Fitting a nanobody to a bacterial cupin

How can a binder cover exposed nonpolar side chains when charged groups lie right beside them? This site on a bacterial cupin sets phenylalanine and proline rings among arginine, lysine and glutamate side chains. Burying a ring is generally favourable, but taking a charge out of water is costly unless it finds a partner. All structures and binding outcomes here are computed, and none is measured.

Target sequence: MVRFIEQPMVIEAAGNTPKFIEEFIGRVNSETKEVSIARMRSPGGWLEPGQTPEFDEYSVVLKGMLQVKTKKQIFQVHAGQAIIISAGEWVQYSTPSDEGAEYFAICIPAFSRGMVHRDK

Starting nanobody (VHH): EVQLVESGGGLVQPGRSLTLSCAASGFTFSDKIAGWYRQAPGKQRELVAAIRGGLTGYADSVKGRFTISRDNAKNSIYLQMNSLRPEDTALYYCARQEGDTFSSPAVWGQGTQVTVSS

Co-folded model of the target and the binder:
Amino acid sequence: MVRFIEQPMVIEAAGNTPKFIEEFIGRVNSETKEVSIARMRSPGGWLEPGQTPEFDEYSVVLKGMLQVKTKKQIFQVHAGQAIIISAGEWVQYSTPSDEGAEYFAICIPAFSRGMVHRDK
Amino acid sequence: EVQLVESGGGLVQPGRSLTLSCAASGFTFSDKIAGWYRQAPGKQRELVAAIRGGLTGYADSVKGRFTISRDNAKNSIYLQMNSLRPEDTALYYCARQEGDTFSSPAVWGQGTQVTVSS
């Protein structure tokens, strides 16, 4: 079966500043439970609370730098790089550089607020 | 020539309101990311409100108090600031990204001062 997605759906972002999230595939825009795919556009200085998701998350950075804090270390994921965070790992995302970041986030299974488990 | 001009700043008492305006010339806001940033003395410039098409977003510190809007006929964006606090004191800048992402180059205005004090 072929399904054409004509446009993404806007999702409200967490964090201290505005951030634009466009879900192309996922629970809301395509009623897809197996995977979600969203384009993230974060300004410089964006930070969200830490989280311990029930999903695997794959981030592919197209522009700028995504900072990814884990229990063990902090990664700086630059344009052309990617990171995999497995379900059950604690992680905190931010875009501290002035240029912010543009990246895709892929979640398996599809993202939902109930599976994120944000701190506090 | 591409320009952004802010206006509407001033000195106000806590709890009062101001409306900031940003008029563009030489380009349009219509489909690009545009927003209001602020910079207080000794602090980094921070994005407080952003708009793209019909989509708006706000920093947590201003949610429920500030509203960004756009008027395409006047080629302008606005920031309605209600329930102003001393912590909102800053130089406010309008900016428009050349592309559809924050990483693209931006056109900046000169800024308009907002001072909230008794």

Residues are numbered sequentially along each chain, not by an antibody scheme. Each design is compared with its parent, the best design so far, and mutations carry forward only when they improve on it.

1. Does Ala50Ser+Phe102Gln favour binding or disfavour it? Ala50, in the binder's CDR2 loop, rests against target Pro18 and Phe20. Phe102, in CDR3, nestles among target Phe20, Arg41, Ser42 and Pro43. Prediction: Disfavours it. The design has no reliable placement on the target, so its contacts are unknown. Both mutations make a nonpolar contact polar, and either could be responsible.

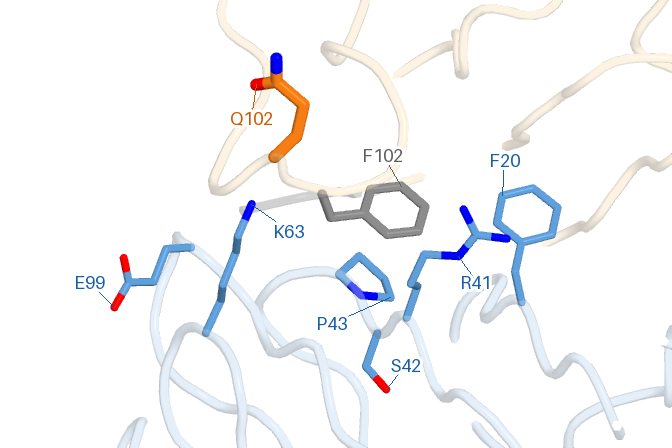
Phe102Gln overlaid on the parent's pose, with the old side chain gray, the new one orange, and target residues including Phe20, Arg41 and Pro43 blue. These views use one predicted model apiece and draw its polar contacts as dashes; the text goes by what most predictions agree on, which may be fewer bonds.

2. Is Asp100Ser deleterious to binding? Asp100, in CDR3, forms salt bridges with target Arg39 and Arg41, and its backbone hydrogen-bonds to Arg41. Prediction: Yes, deleterious. No dependable bound arrangement emerges. Serine is shorter and uncharged, so in this parent it probably complements the arginines less well.

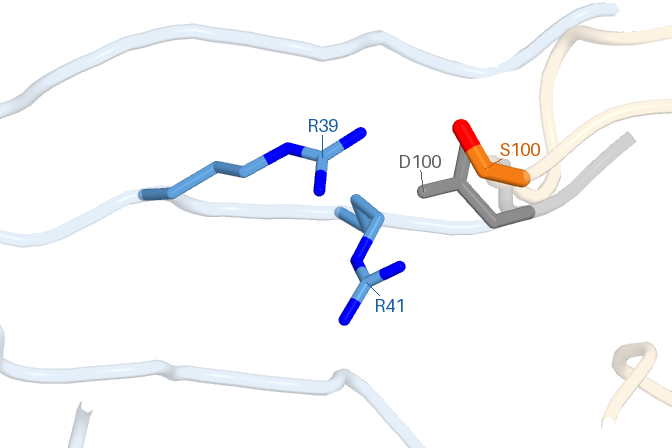
Asp100Ser overlaid on the parent's pose, beside target Arg39 and Arg41.

3. Does Ala50Val+Arg52Lys+Tyr58Ala make a better binder, a worse one, or an equivalent? In CDR2, Ala50 meets target Pro18 and Phe20, while Tyr58 grazes target Thr17 and Pro18. Binder Arg52 lies against target Phe20 and the like-charged Arg41, and pairs with Glu22. Prediction: Worse binder. Its position is uncertain. Lysine keeps the charge but lacks arginine's flat end, valine adds bulk and alanine removes a ring; these effects cannot be separated.

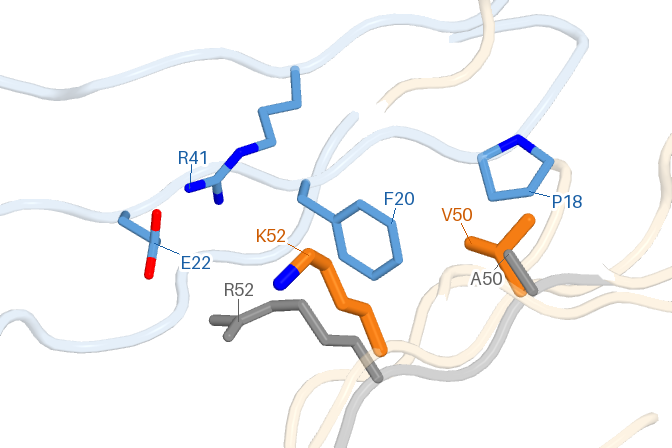
Arg52Lys+Ala50Val with target Pro18, Phe20, Glu22 and Arg41.

4. Does binding rise after Asp100Tyr? This puts an aromatic ring in place of the CDR3 carboxylate that pairs with target Arg39 and Arg41. Prediction: No, it falls. The complex is too uncertain to interpret. Tyrosine can stack against arginine, but here it may be too bulky to replace a compact polar group.

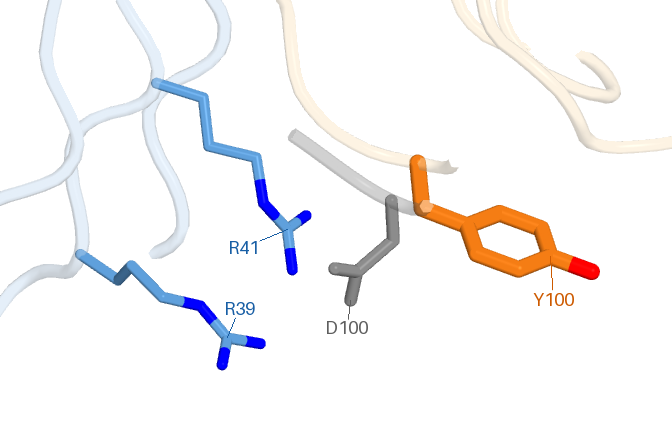
Asp100Tyr with target Arg39 and Arg41.

5. How would you characterise binding after Ile51Phe+Ala59Ser+Phe102Trp? In CDR2, Ile51 only brushes target Phe20, and Ala59 skims the target loop from Asn16 to Pro18. Binder Phe102 sits against target Phe20 and the stretch from Arg41 to Pro43. Prediction: Impaired binding. No clear binding mode appears. Tryptophan may overfill the space that phenylalanine occupies, though the CDR2 mutations could also disturb their own loop.

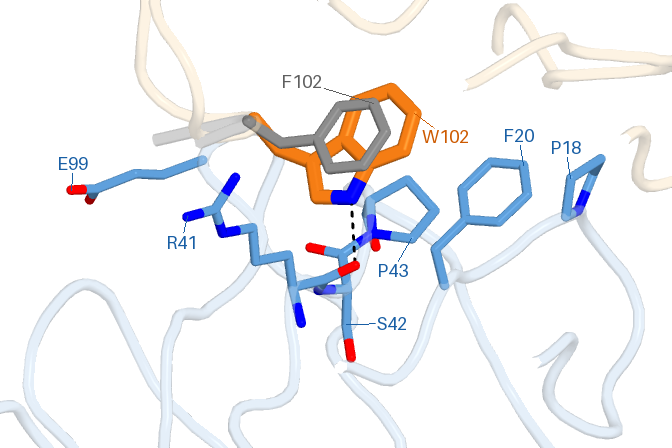
Phe102Trp among target residues including Pro18, Phe20, Arg41 and Pro43.

6. Which label fits Tyr58Val+Ala59Ser+Phe102Leu: beneficial, detrimental, or neutral? Binder Tyr58 and Ala59 lightly touch the target loop around Thr17, while binder Phe102 presses on target Phe20 and Arg41 through Pro43. Prediction: Detrimental. The new contacts cannot be assigned. Leucine remains hydrophobic but lacks a flat aromatic face, which may matter here, as may the accompanying mutations.

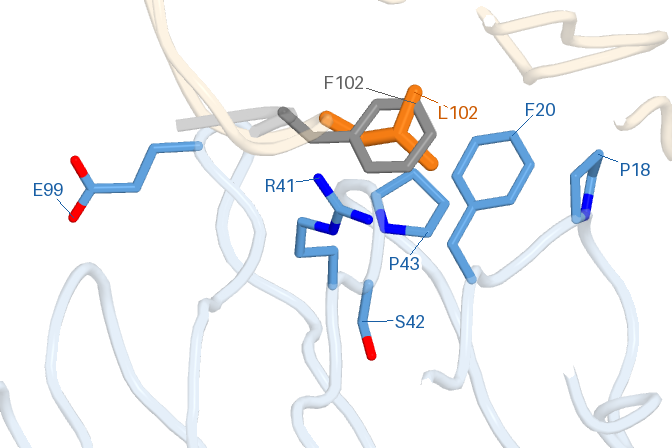
Phe102Leu superposed on the parent's pose, near target Pro18, Phe20, Arg41 and Pro43.

7. Does Asp100Gln favour binding or disfavour it? A longer, neutral amide replaces the CDR3 acid that bridges target Arg39 and Arg41. Prediction: Disfavours it. The nanobody finds no convincing placement. Glutamine gives up the salt bridges, and its extra length may leave the amide poorly positioned to compensate.

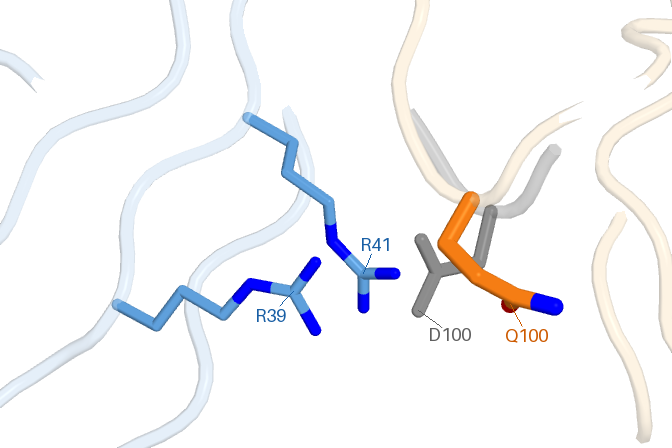
Asp100Gln superposed on the parent's pose, beside target Arg39 and Arg41.

8. Is Ile51Leu+Tyr58Leu+Phe102Met deleterious to binding? Binder Ile51 makes glancing contact with target Phe20, as binder Tyr58 does with Thr17 and Pro18. The binder's Phe102 ring lies among target Phe20, Arg41, Ser42 and Pro43. Prediction: Yes, deleterious. The bound geometry is unresolved. Flexible methionine may be a poor substitute for a rigid ring, although either leucine could share the blame.

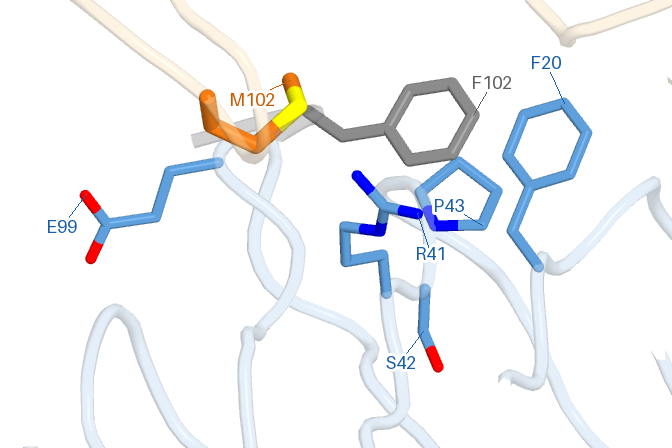
Phe102Met laid onto the parent's pose, near target Phe20, Arg41, Ser42 and Pro43.

9. Does Ala50Tyr+Phe102Trp give a better, worse or equivalent binder? Both original residues touch target Phe20, with Ala50 also reaching target Pro18 and Phe102 reaching Arg41 through Pro43. Prediction: Worse binder. No trustworthy complex results. Enlarging both side chains around the same target ring plausibly crowds it.

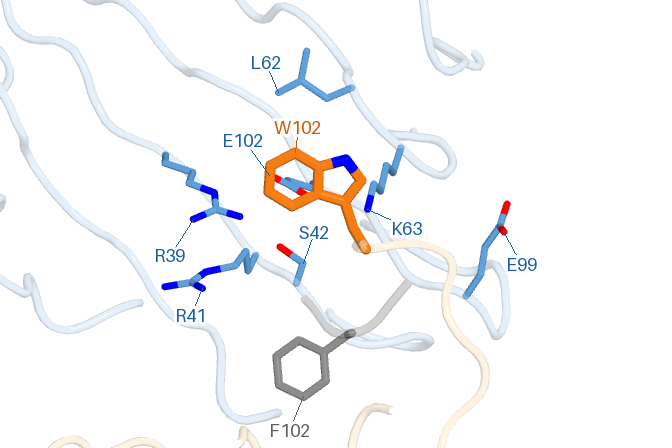
Phe102Trp laid onto the parent's pose, with target residues including Arg41, Ser42, Lys63 and Glu99.

10. Does binding rise after Ala59Leu+Phe102Leu? Binder Ala59 just reaches target Asn16 through Pro18, and binder Phe102 covers the patch formed by target Phe20, Arg41, Ser42 and Pro43. Prediction: No, it falls. The interface is poorly defined. A larger hydrophobic group at the edge apparently fails to make up for the lost ring, or carries its own cost.

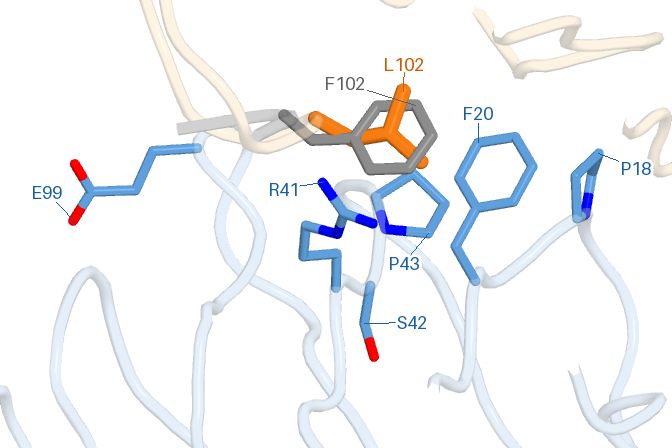
Phe102Leu overlaid on the parent's pose, with target Pro18, Phe20, Arg41 and Pro43.

11. What is the binding outcome of Ser103Tyr? This CDR3 serine touches target Lys63 and hydrogen-bonds to the backbone of target Glu99. Prediction: Impaired binding. The design cannot be placed with confidence. Tyrosine keeps a hydroxyl but holds it much farther out, so it probably cannot reproduce serine's close approach to the target backbone.

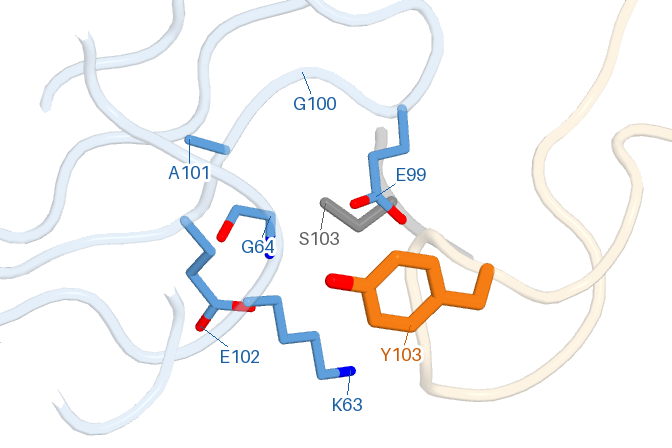
Ser103Tyr overlaid on the parent's pose, with target Lys63, Gly64 and Glu99 through Glu102.

12. Is Arg52Tyr+Gly57Ser+Asp100Asn beneficial, detrimental, or neutral? Binder Arg52 pairs with target Glu22 and lies against Phe20 and the positive Arg41. Gly57, also in CDR2, hardly reaches target Pro18, while binder Asp100 pairs with target Arg39 and Arg41. Prediction: Beneficial. This design becomes the parent. Tyr52 rests on target Phe20 and Arg41, presumably relieving the repulsion between arginines. Ser57 fits against target Pro18 and Phe20 and hydrogen-bonds to the Lys19 backbone. Asn100, close to aspartate in shape, keeps the hydrogen bond from its backbone to target Arg41. The original salt bridges therefore appear dispensable in this combination, but no single mutation can take the credit.

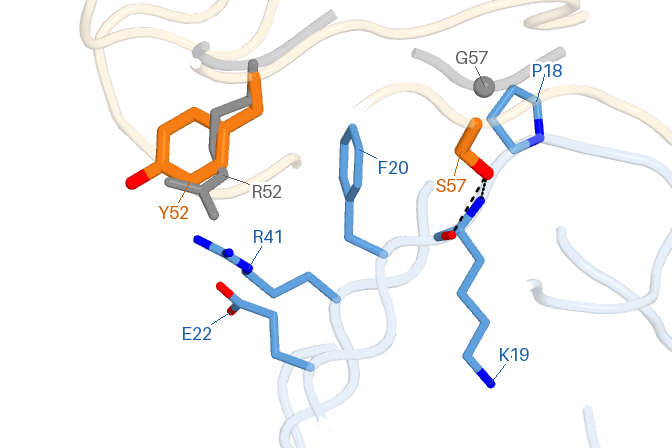
Arg52Tyr+Gly57Ser with target Pro18, Lys19, Phe20, Glu22 and Arg41.

13. Does Tyr52Ala+Tyr58Val favour binding or disfavour it? In CDR2, Tyr52 covers target Phe20 and Arg41, whereas Tyr58 only skirts target Thr17 and Pro18. Prediction: Strongly disfavours it. The binding mode is no longer clear. Losing the closely fitted Tyr52 ring is the likelier cause, although both rings go at once.

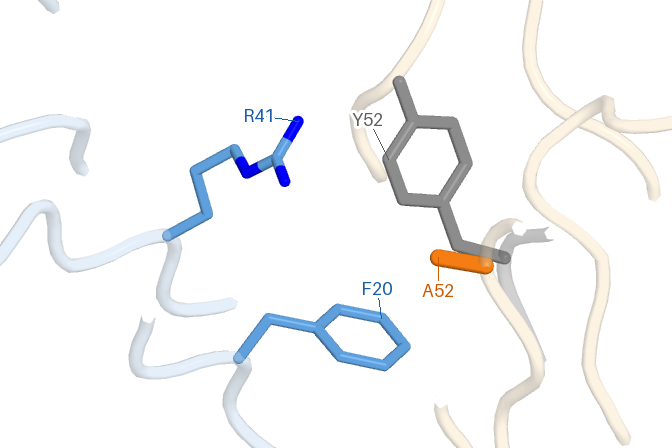
Tyr52Ala superposed on the parent's pose, beside target Phe20 and Arg41.

14. Is Phe102Tyr+Ser103Arg deleterious to binding? In CDR3, Phe102 contacts target Phe20 and Arg41 through Pro43, while Ser103 leans on target Glu99 and hydrogen-bonds to its backbone. Prediction: Yes, severely deleterious. No credible interface emerges. The added hydroxyl may be buried without a partner, or arginine may be too large for serine's place.

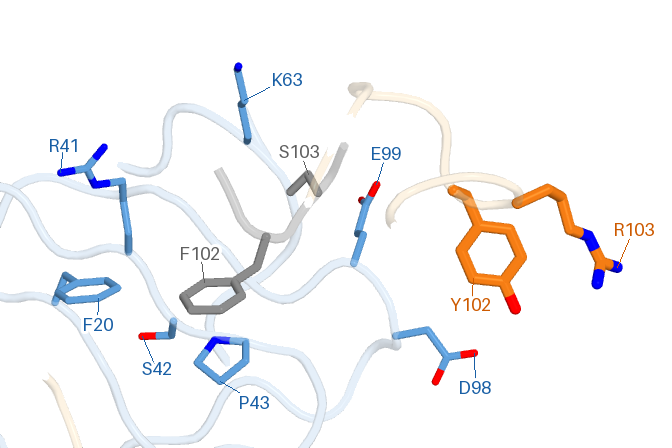
Phe102Tyr+Ser103Arg superposed on the parent's pose, with target residues including Phe20, Arg41, Lys63 and Glu99.

15. Is the Tyr52Gly+Asn100Arg design a better, worse or equivalent binder? Binder Tyr52 lies on target Phe20 and Arg41, and the backbone of binder Asn100 hydrogen-bonds to that same arginine. Prediction: Much worse binder. Its placement is unreliable. Glycine removes the ring and may loosen CDR2, while the new arginine could repel target Arg41.

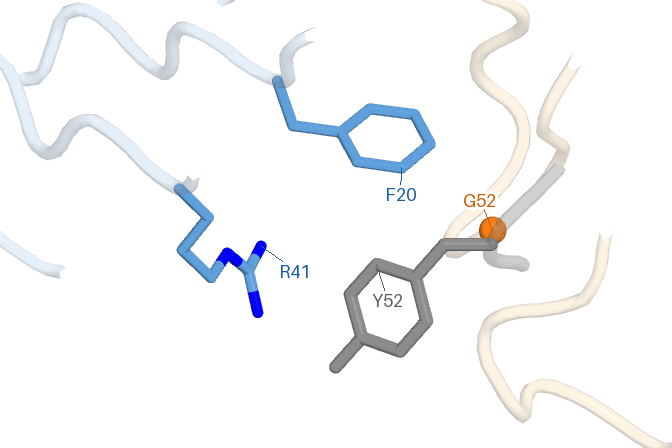
Tyr52Gly laid onto the parent's pose, beside target Phe20 and Arg41.

16. Does binding rise after Leu55Ser? This CDR2 leucine touches target Val10, Phe20 and Glu22. Prediction: Yes, it rises. The mutation is carried forward. Ser55 still meets target Val10 and Phe20 but no longer presses on Glu22. A small polar side chain may leave that carboxylate better hydrated, which could matter now that its former partner, binder Arg52, is gone.

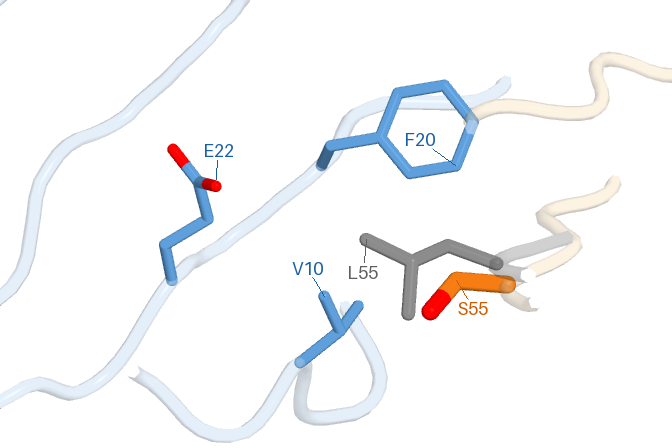
Leu55Ser with target Val10, Phe20 and Glu22.

17. How would you characterise binding after Ser55Met? A long, flexible side chain replaces the CDR2 serine that meets target Val10 and Phe20. Prediction: Impaired binding. Met55 keeps those contacts and reaches target Glu22. Elsewhere, binder Ile33 gains contact with target Phe20, and binder Asp60 touches target Gly15 and hydrogen-bonds to its backbone, but binder Tyr52 loses its packing against target Arg41. Leucine and methionine both reach Glu22 and both trail serine, suggesting that nonpolar bulk is unwelcome beside this acid. Ser55 stays.

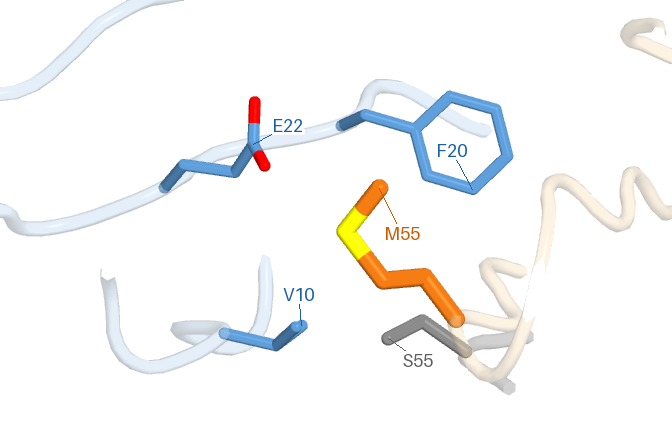
Ser55Met with target Val10, Phe20 and Glu22.

18. Which label fits Thr101Ser+Ser104Asp: beneficial, detrimental, or neutral? In CDR3, Thr101 only grazes target Arg41, Lys63 and Glu102, and Ser104 has no lasting contact with the target. Prediction: Beneficial. Both mutations enter the parent. Ser101 hydrogen-bonds to target Glu102, Asp104 forms a salt bridge with target Lys63, and binder Ser103 settles against that lysine again. Giving these charged groups partners probably explains the gain, though each mutation's share is unknown.

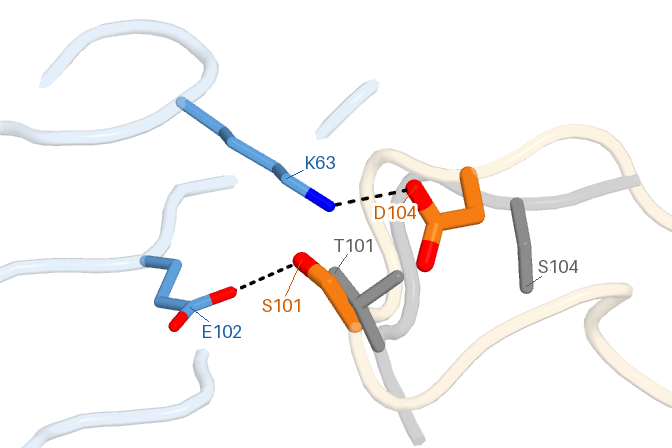
Thr101Ser+Ser104Asp with target Lys63 and Glu102.

19. Does Ser57Val+Tyr58Ile+Phe102Asp favour binding or disfavour it? Binder Ser57 meets target Pro18 and Phe20 and hydrogen-bonds to the Lys19 backbone. Binder Tyr58 brushes target Thr17 and Pro18, and binder Phe102 sits against target Phe20 and Arg41 through Pro43. Prediction: Strongly disfavours it. No well-defined complex remains. Valine lacks serine's hydroxyl, and aspartate puts a charge against nonpolar rings; either could outweigh any attraction to target Arg41.

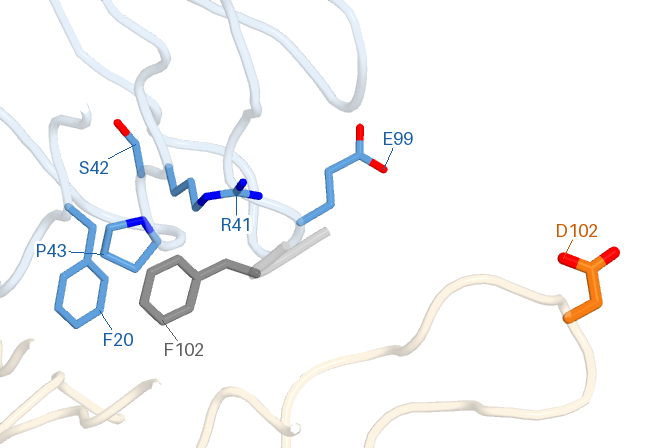
Phe102Asp laid onto the parent's pose, near target Phe20, Arg41, Ser42 and Pro43.

The best overall is design 18, which carries Arg52Tyr+Leu55Ser+Gly57Ser+Asp100Asn+Thr101Ser+Ser104Asp. It is predicted to bind far better than the starting nanobody, and its interface is modelled with confidence.

Final sequence: EVQLVESGGGLVQPGRSLTLSCAASGFTFSDKIAGWYRQAPGKQRELVAAIYGGSTSYADSVKGRFTISRDNAKNSIYLQMNSLRPEDTALYYCARQEGNSFSDPAVWGQGTQVTVSS

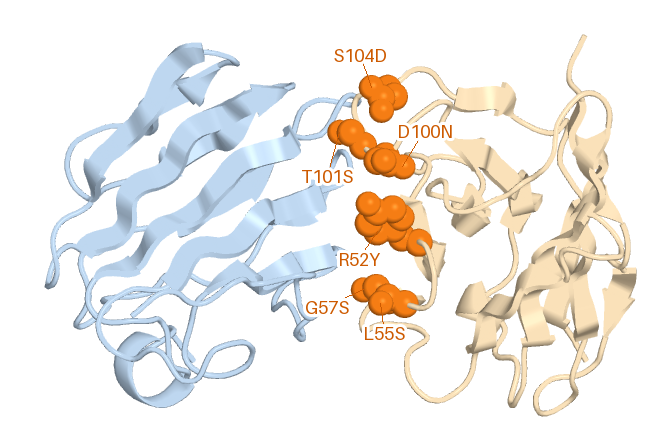
The whole final complex, with the target pale blue, the binder pale orange, and side chains that differ from the start as orange spheres.

What does this target want from a binder? The predictions favour aromatic rings against target Phe20 and Arg41, supplied by binder Phe102 and Tyr52, the latter also hydrogen-bonding to Arg41 in the final model. Small binder residues surround target Phe20: Ala50, Ser55, which stays clear of target Glu22, and Ser57, which bonds to the target backbone. From the binder's framework, Leu47 covers target Pro18 and Pro43, and the binder's own Lys63 pairs with target Glu12, though neither is varied here.

Around Phe102 in CDR3, the predictions favour short polar side chains: Asn100 beside target Arg41, Ser101 for target Glu102, Ser103 for the backbone of target Glu99, and an acidic Asp104 for target Lys63. They argue against long nonpolar residues at binder position 55, bulky ones at 103, and removing the ring at 52. Every design that replaces Phe102 fares worse, although each also carries other mutations. At position 100, serine, tyrosine and glutamine each lower predicted binding, and asparagine is supported only in company with Tyr52 and Ser57.